# Designing a minibinder for a mixed greasy and charged surface

The target is a CHAP domain-containing protein from Gordonia. Its site poses a chemical problem: apolar strand residues (V102, V112, L122) lie close to charged ones (R11, E108, D118, R123), so a binder must bury grease and pair charge on one small face. All structures and binding outcomes here are computed by a model; none has been measured.

Target sequence: MQRARVVDVVREQYEHNPAGTTYSQGVTEPRCADFVSWTMREAGVPLRNPNSGSWRIPGVATLTDHLRDVGRLRPATYRPTPGDIVLYDKPSPMGQHTNVVVAVAGDEITTVGGNERDGVTLRTYRQGSDPGIIGYGVLVD

The binder is a 78-residue minibinder that meets the site with helices 1 and 3.

Starting binder sequence: MSEELKAKIKRLKRLVGRGIMGGDLEAAEEAKALLEEFEREGNFNPRLEEILKAVRRFMRAYRAERRRRRRRRRRRRR

Predicted starting complex, target first:
Amino acid sequence: MQRARVVDVVREQYEHNPAGTTYSQGVTEPRCADFVSWTMREAGVPLRNPNSGSWRIPGVATLTDHLRDVGRLRPATYRPTPGDIVLYDKPSPMGQHTNVVVAVAGDEITTVGGNERDGVTLRTYRQGSDPGIIGYGVLVD
Amino acid sequence: MSEELKAKIKRLKRLVGRGIMGGDLEAAEEAKALLEEFEREGNFNPRLEEILKAVRRFMRAYRAERRRRRRRRRRRRR
Repeated sequence: MQRARVVDVVREQYEHNPAGTTYSQGVTEPRCADFVSWTMREAGVPLRNPNSGSWRIPGVATLTDHLRDVGRLRPATYRPTPGDIVLYDKPSPMGQHTNVVVAVAGDEITTVGGNERDGVTLRTYRQGSDPGIIGYGVLVD
Repeated sequence: MSEELKAKIKRLKRLVGRGIMGGDLEAAEEAKALLEEFEREGNFNPRLEEILKAVRRFMRAYRAERRRRRRRRRRRRR
């Protein structure tokens, strides 16, 4: 299952917490969208950057607009499943950000993302508690 | 950071991965126990607190789902 592969890739990164340059092709300015892009490529379902044609979409705004343009962005009221991504903007405490949904339990969503506080980190929150969630990217079926 | 503490954190991350991302209740129980040990030892911070919250939420949801499945099986056997 493609969703299980996405979660397995994320789990390995969480467990090892490698340097952020792993996701940015060696560039020392790692971004959370690099983590998402890299994860999808490793899971065998690479993104396609509309500007460069590359698998790497390093900007959250570019990623959000791309997902909207290709019909893969779901509203904030959508109930995500593991393997989906979350897109954040102000006024979220995350700011402009993206990470991967790895577990859903009742109303609780657990995410793992890169460039979060201390690298690759895990967070759990109640769906609907963050008014800055733009929506969810459904990157695989 | 001591080598012992580094090893415990590495073990914690593997247990959390198996427990939450892999759906393994036993691994989640072990992660919870280790996090509570960190708390007792004074090696606890907001990030570990977030992980403990996540583990507790997973365990609560998993147990609730198992209770629902048990009730459905009893009804079908009647």

In the starting model, binder I20 and M21 on helix 1 cover apolar target residues, while R47 and R57 on helix 3 form salt bridges with target D118 and E108.

## 1. R14Y, G17P and E50W

Problem: What happens when helix 1 takes R14Y and G17P while helix 3 takes E50W?

Solution: Predicted affinity is much lower, so the parent sequence stays the starting design. Binder R14 and G17 only graze the target's first helix, at E15 and R11, and E50 has no steady contact. With all three mutations, the model no longer settles on a binding pose. Proline restricts a helix backbone, which may contribute, but the trial cannot separate the three.

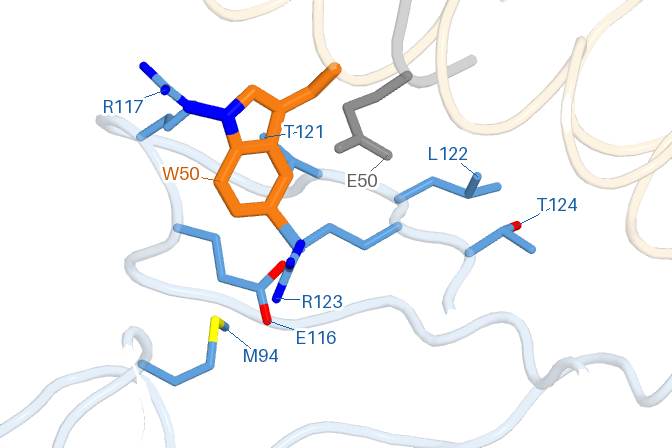
Close-up of E50W, with the old side chain gray, the new one orange and target residues including T121, L122 and R123 blue. Here and below, any dashes link polar atoms that lie close in one sampled model; the text goes by what most predictions agree on, which may be fewer bonds.

## 2. R14Y, R57K and A61I

Problem: How does the interface respond to R14Y on helix 1 with R57K and A61I on helix 3?

Solution: The mutations are predicted to be strongly deleterious together, and the parent sequence is unchanged. Yet the contacts look similar. K57 keeps the salt bridge to target E108 and the packing on T124, Y14 still grazes target E15, and I61 adds E108 to the old contact with A105. These contacts do not explain the loss, and no single mutation can be blamed.

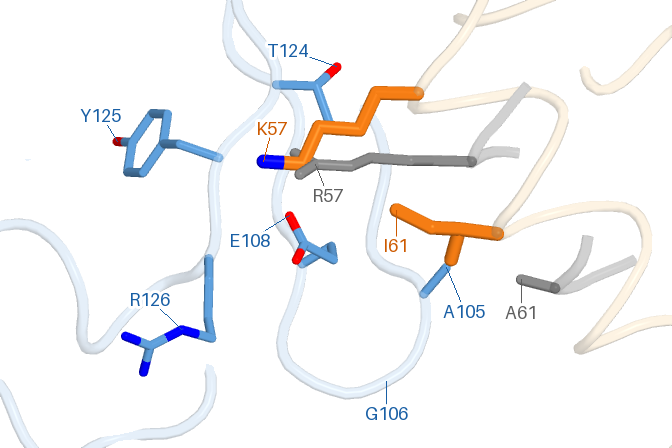
Close-up of R57K and A61I beside target residues A105, E108 and T124.

## 3. K13R and E50Q

Problem: What do K13R on helix 1 and E50Q on helix 3 do to the complex?

Solution: The pair is expected to help, and both mutations enter the parent sequence. Binder K13 only packs against target Y14. R13 also reaches E15 and N17, and its side chain hydrogen-bonds to the backbone of Y14 and V120. Q50 now lightly touches L122 and R123, where E50 had no steady contact. Arginine's extra hydrogen-bonding capacity plausibly matters, though the two mutations are not tested apart.

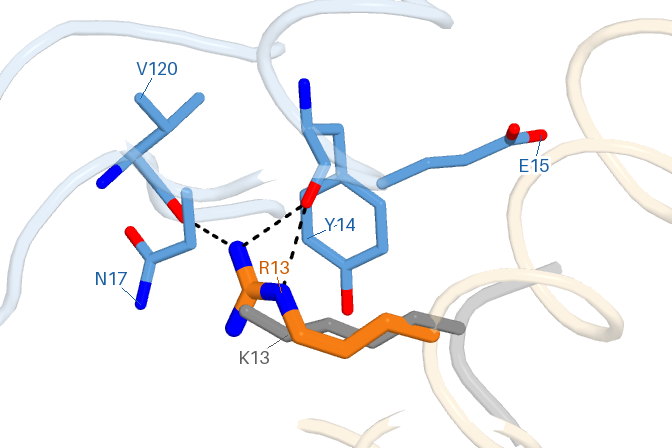
Close-up of K13R beside target residues Y14, E15, N17 and V120.

## 4. R13H, V16I and G17Q

Problem: How does helix 1 fare with R13H, V16I and G17Q together?

Solution: The modelled interaction gets far weaker, and the parent sequence stands. It had R13 bonded to the backbone of target Y14 and V120, V16 packed on Y14, and G17 passing close to the same helix. The triple variant has no pose the model trusts. Histidine is shorter than arginine and may not replace its contacts, but the other two mutations could equally be at fault.

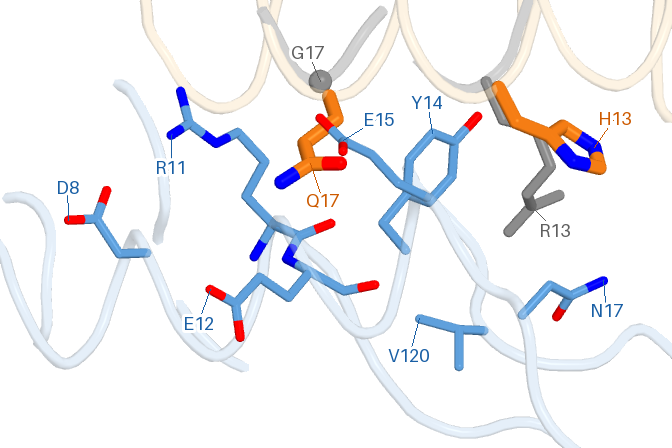
Close-up of R13H and G17Q, the variant laid onto the earlier design's pose, near target residues Y14, E15 and V120.

## 5. R47H, A54R and F58Y

Problem: What follows from R47H, A54R and F58Y, all on helix 3?

Solution: The trio is predicted to destabilize the complex badly, so the parent sequence is kept. H47 loses the salt bridge to target D118 and merely grazes it. R54 gives up R123 and T124 for a hydrogen bond to T110, and Y58 drops its packing on A103 and A105. Histidine, mostly neutral, is a poorer partner for an aspartate, which may be part of the cause; the trial does not isolate it.

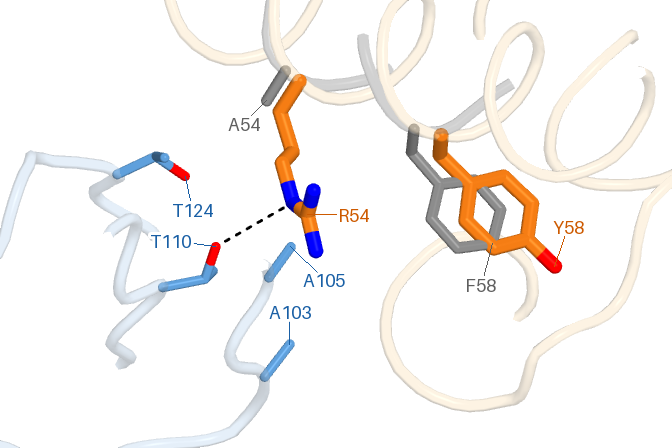
Close-up of A54R and F58Y, the old binder laid onto the new pose, near target residues A103, A105, T110 and T124.

## 6. A54S

Problem: What does the single mutation A54S change on helix 3?

Solution: Predicted affinity is higher, and S54 joins the parent sequence. Both residues pack on target R123 and T124, and both accept the same backbone hydrogen bond with T124. Serine's side chain adds another, to the backbone of T124. Because this mutation stands alone, the gain belongs to it; a small polar group that bonds without needing more room is the likely reason.

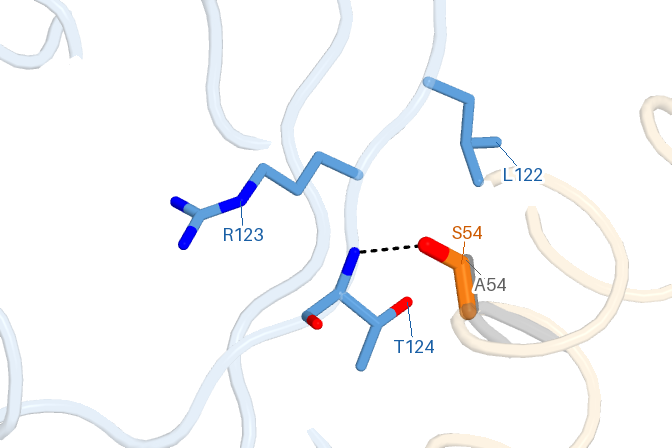
Close-up of A54S beside target residues L122, R123 and T124.

## 7. I20V and S54T

Problem: How do I20V on helix 1 and S54T on helix 3 act together?

Solution: They are expected to hurt severely, and the parent sequence is retained. I20 packs on target T110 and L122, whereas V20 only brushes A103 and T110. T54 still bonds to T124 but loses both hydrogen bonds involving its backbone, along with the packing on R123. Nearby, A61 loses A105 and E108. Valine's smaller side chain may fill the apolar patch less well, but either mutation could drive the result.

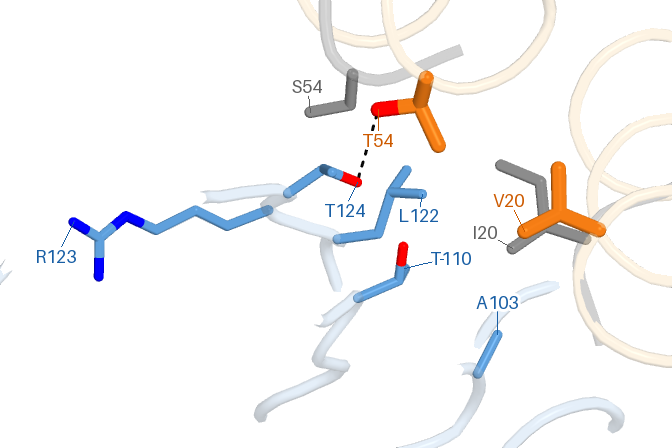
Close-up of S54T and I20V near target residues A103, T110, L122 and T124.

## 8. M21F

Problem: What does an aromatic ring do at position 21 of helix 1, through M21F?

Solution: The mutation is predicted to be deleterious, and M21 stays in the parent sequence. Both side chains pack on target R11, Y14, V102 and V112. F21 gives up V7 but gains V10 and L122, so a longer contact list does not bring stronger predicted binding. The ring's bulk and rigidity may suit the space poorly.

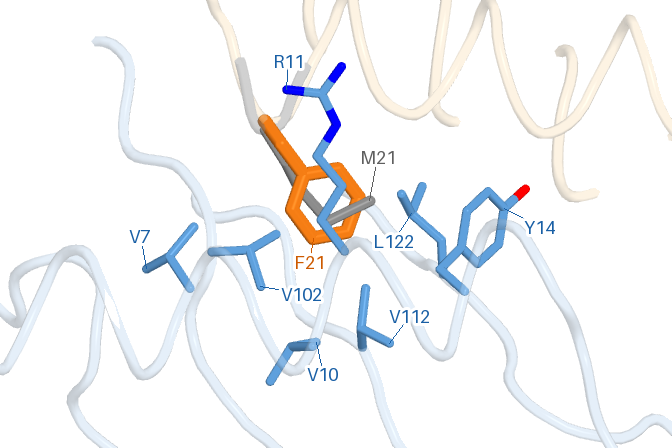
Close-up of M21F among target residues R11, Y14, V102, V112 and L122.

## 9. F38I, F58W and R73G

Problem: What comes of F38I on helix 2 with F58W and R73G on helix 3?

Solution: The modelled interaction gets stronger, and all three mutations enter the parent sequence. Positions 38 and 73 have no steady target contact before or after. W58 makes the same light touches as F58, to target A103, A105, T110 and T124. Elsewhere, E65 gains packing on G106 and I20 loses L122. The contacts do not reveal the source of the gain, nor which mutation supplies it.

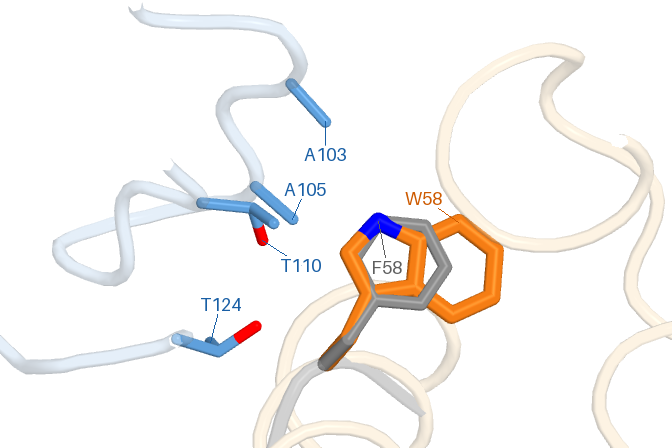
Close-up of F58W beside target residues A103, A105, T110 and T124.

## 10. R18K, M21L and E49A

Problem: How do R18K and M21L on helix 1 combine with E49A on helix 3?

Solution: Predicted affinity is far lower, leaving the parent sequence as it was. K18 keeps the light touches to target R11 and E15. L21 trades Y14 for V10, still packing on R11, V102 and V112, while position 49 touches nothing. I20 regains L122 and E65 loses G106. Such modest shifts do not account for so large a drop.

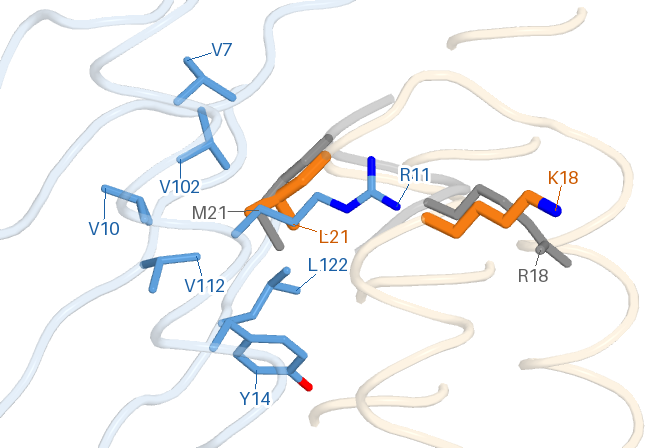
Close-up of M21L and R18K near target residues R11, Y14, V102 and V112.

## 11. M21A

Problem: What if position 21 is cut back to a small side chain, through M21A?

Solution: The mutation is predicted to be neutral, so the parent sequence keeps M21. A21 still packs on target R11 and V102 but loses Y14 and V112, and E65 loses G106. The model seems to tolerate an apolar side chain here even when it is small.

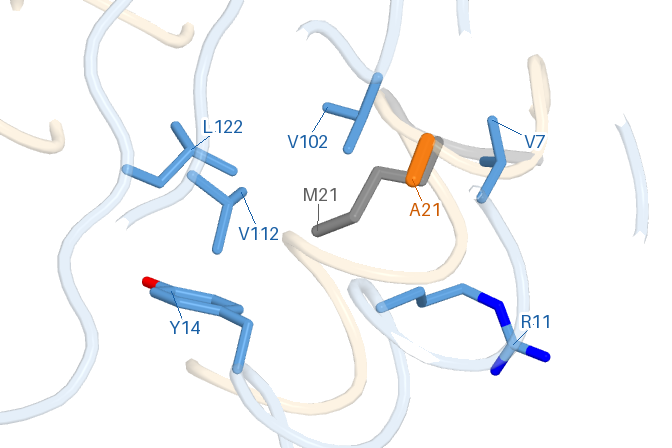
Close-up of M21A beside target residues R11, Y14, V102 and V112.

## 12. E49A

Problem: What does E49A do on its own?

Solution: Predicted affinity is about the same, and the parent sequence does not change. Neither E49 nor A49 has a steady target contact, which fits the result. This mutation alone is therefore unlikely to explain the drop in trial 10; R18K, M21L or the combination remains suspect.

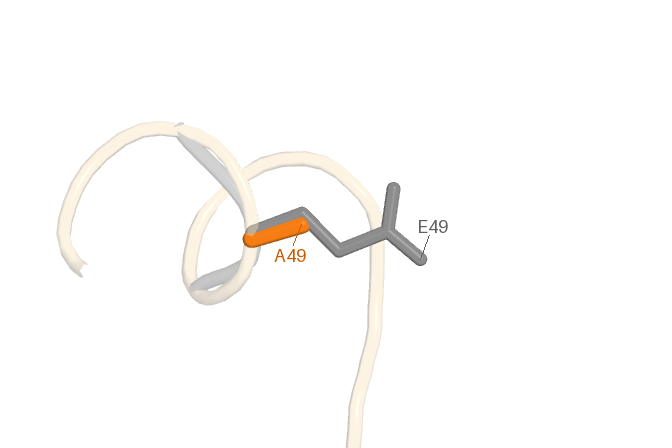
Close-up of E49A, with no target residue close enough to be drawn.

## 13. R13E and S54L

Problem: What results from R13E on helix 1 with S54L on helix 3?

Solution: The pair is predicted to be strongly deleterious, and the parent sequence holds. It relies on R13 for bonds to the backbone of target Y14 and V120, and on S54 for bonds to T124. With both replaced, the model finds no dependable pose. E13 would bring negative charge toward target E15, and L54 cannot hydrogen-bond through its side chain; their shares are unknown.

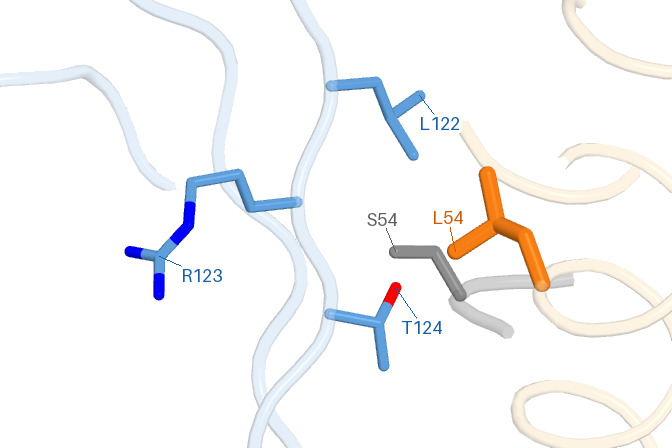
Close-up of S54L beside target residues L122, R123 and T124.

## 14. R18E

Problem: How does reversing a charge on helix 1, through R18E, affect the complex?

Solution: This single mutation is expected to hurt greatly, so R18 remains in the parent sequence. R18 only grazes target R11 and E15, but E18 has no steady contact and the whole pose shifts. R47 loses its salt bridge with D118, Q50 loses R123 and E65 loses G106. Repulsion from E15 is a possible cause, though nearby R11 should favor a negative charge.

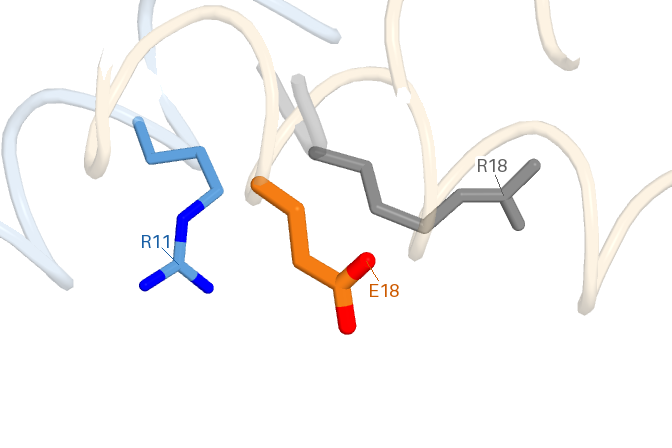
Close-up of R18E beside target residue R11.

## 15. M21K

Problem: What does a positive charge do at position 21, through M21K?

Solution: The mutation is predicted to destabilize the complex strongly, and the parent sequence retains M21. M21 packs on target R11, Y14, V102 and V112; with K21 the model has no pose it trusts. A charged side chain is probably a poor match for the two valines, and R11 carries the same charge.

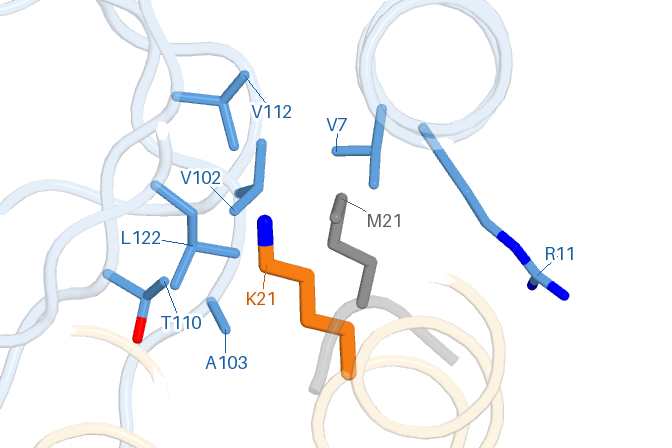
Close-up of M21K, the variant laid onto the earlier design's pose, near target residues R11, V102 and V112.

## 16. R13L, R14K and S54E

Problem: What happens with R13L and R14K on helix 1 and S54E on helix 3?

Solution: The modelled interaction gets much weaker, and the parent sequence is unchanged. L13 keeps only the packing on target Y14, losing both hydrogen bonds. K14 now packs on E15. E54 packs on L122, R123 and T124 and bonds to T124, but its backbone hydrogen bond is gone. Leucine's inability to hydrogen-bond may weigh more than these gains, though the mutations are not separated.

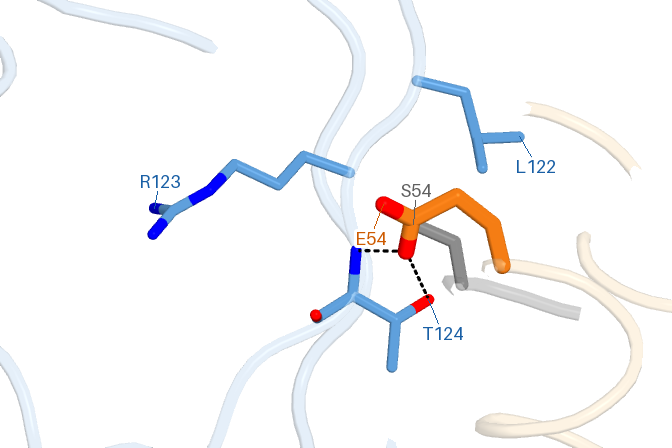
Close-up of S54E beside target residues L122, R123 and T124.

## The best design

The best design is the parent sequence as it stands after trial 9, carrying K13R, E50Q, A54S, F38I, F58W and R73G. Its predicted affinity is far higher than the starting design's.

Final binder sequence: MSEELKAKIKRLRRLVGRGIMGGDLEAAEEAKALLEEIEREGNFNPRLEQILKSVRRWMRAYRAERRRRRRRGRRRRR

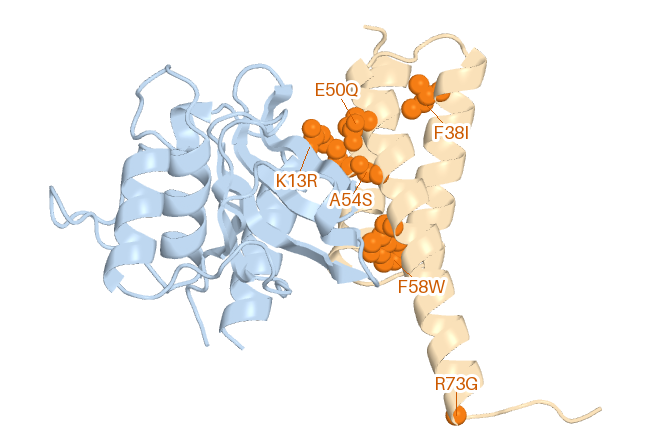
The whole final complex, target pale blue and binder pale orange, with the side chains that differ from the start as orange spheres.

## What this target wants from a binder

On helix 1, the predictions favor arginine at position 13, reaching the backbone of target Y14 and V120. Histidine, glutamate and leucine there all accompany large losses, though always with other mutations. Position 21 wants an uncharged, apolar side chain: methionine and alanine score alike, phenylalanine is worse and lysine far worse. Position 18 should not be glutamate; lysine there is unresolved. I20 covers the apolar patch, and its change to valine is tested only alongside S54T.

On helix 3, position 54 favors a small polar side chain. Serine beats alanine in a clean comparison, while the bulkier arginine, threonine, leucine and glutamate appear only in losing combinations. R47 and R57 supply positive charge for target D118 and E108, and keeping both is the cautious choice. Tryptophan at 58 belongs to a favorable trio, but its own effect is unproven.

Avoid placing charge against the valines, and do not judge a mutation by its number of contacts: M21F gains neighbors and is still predicted to bind less well.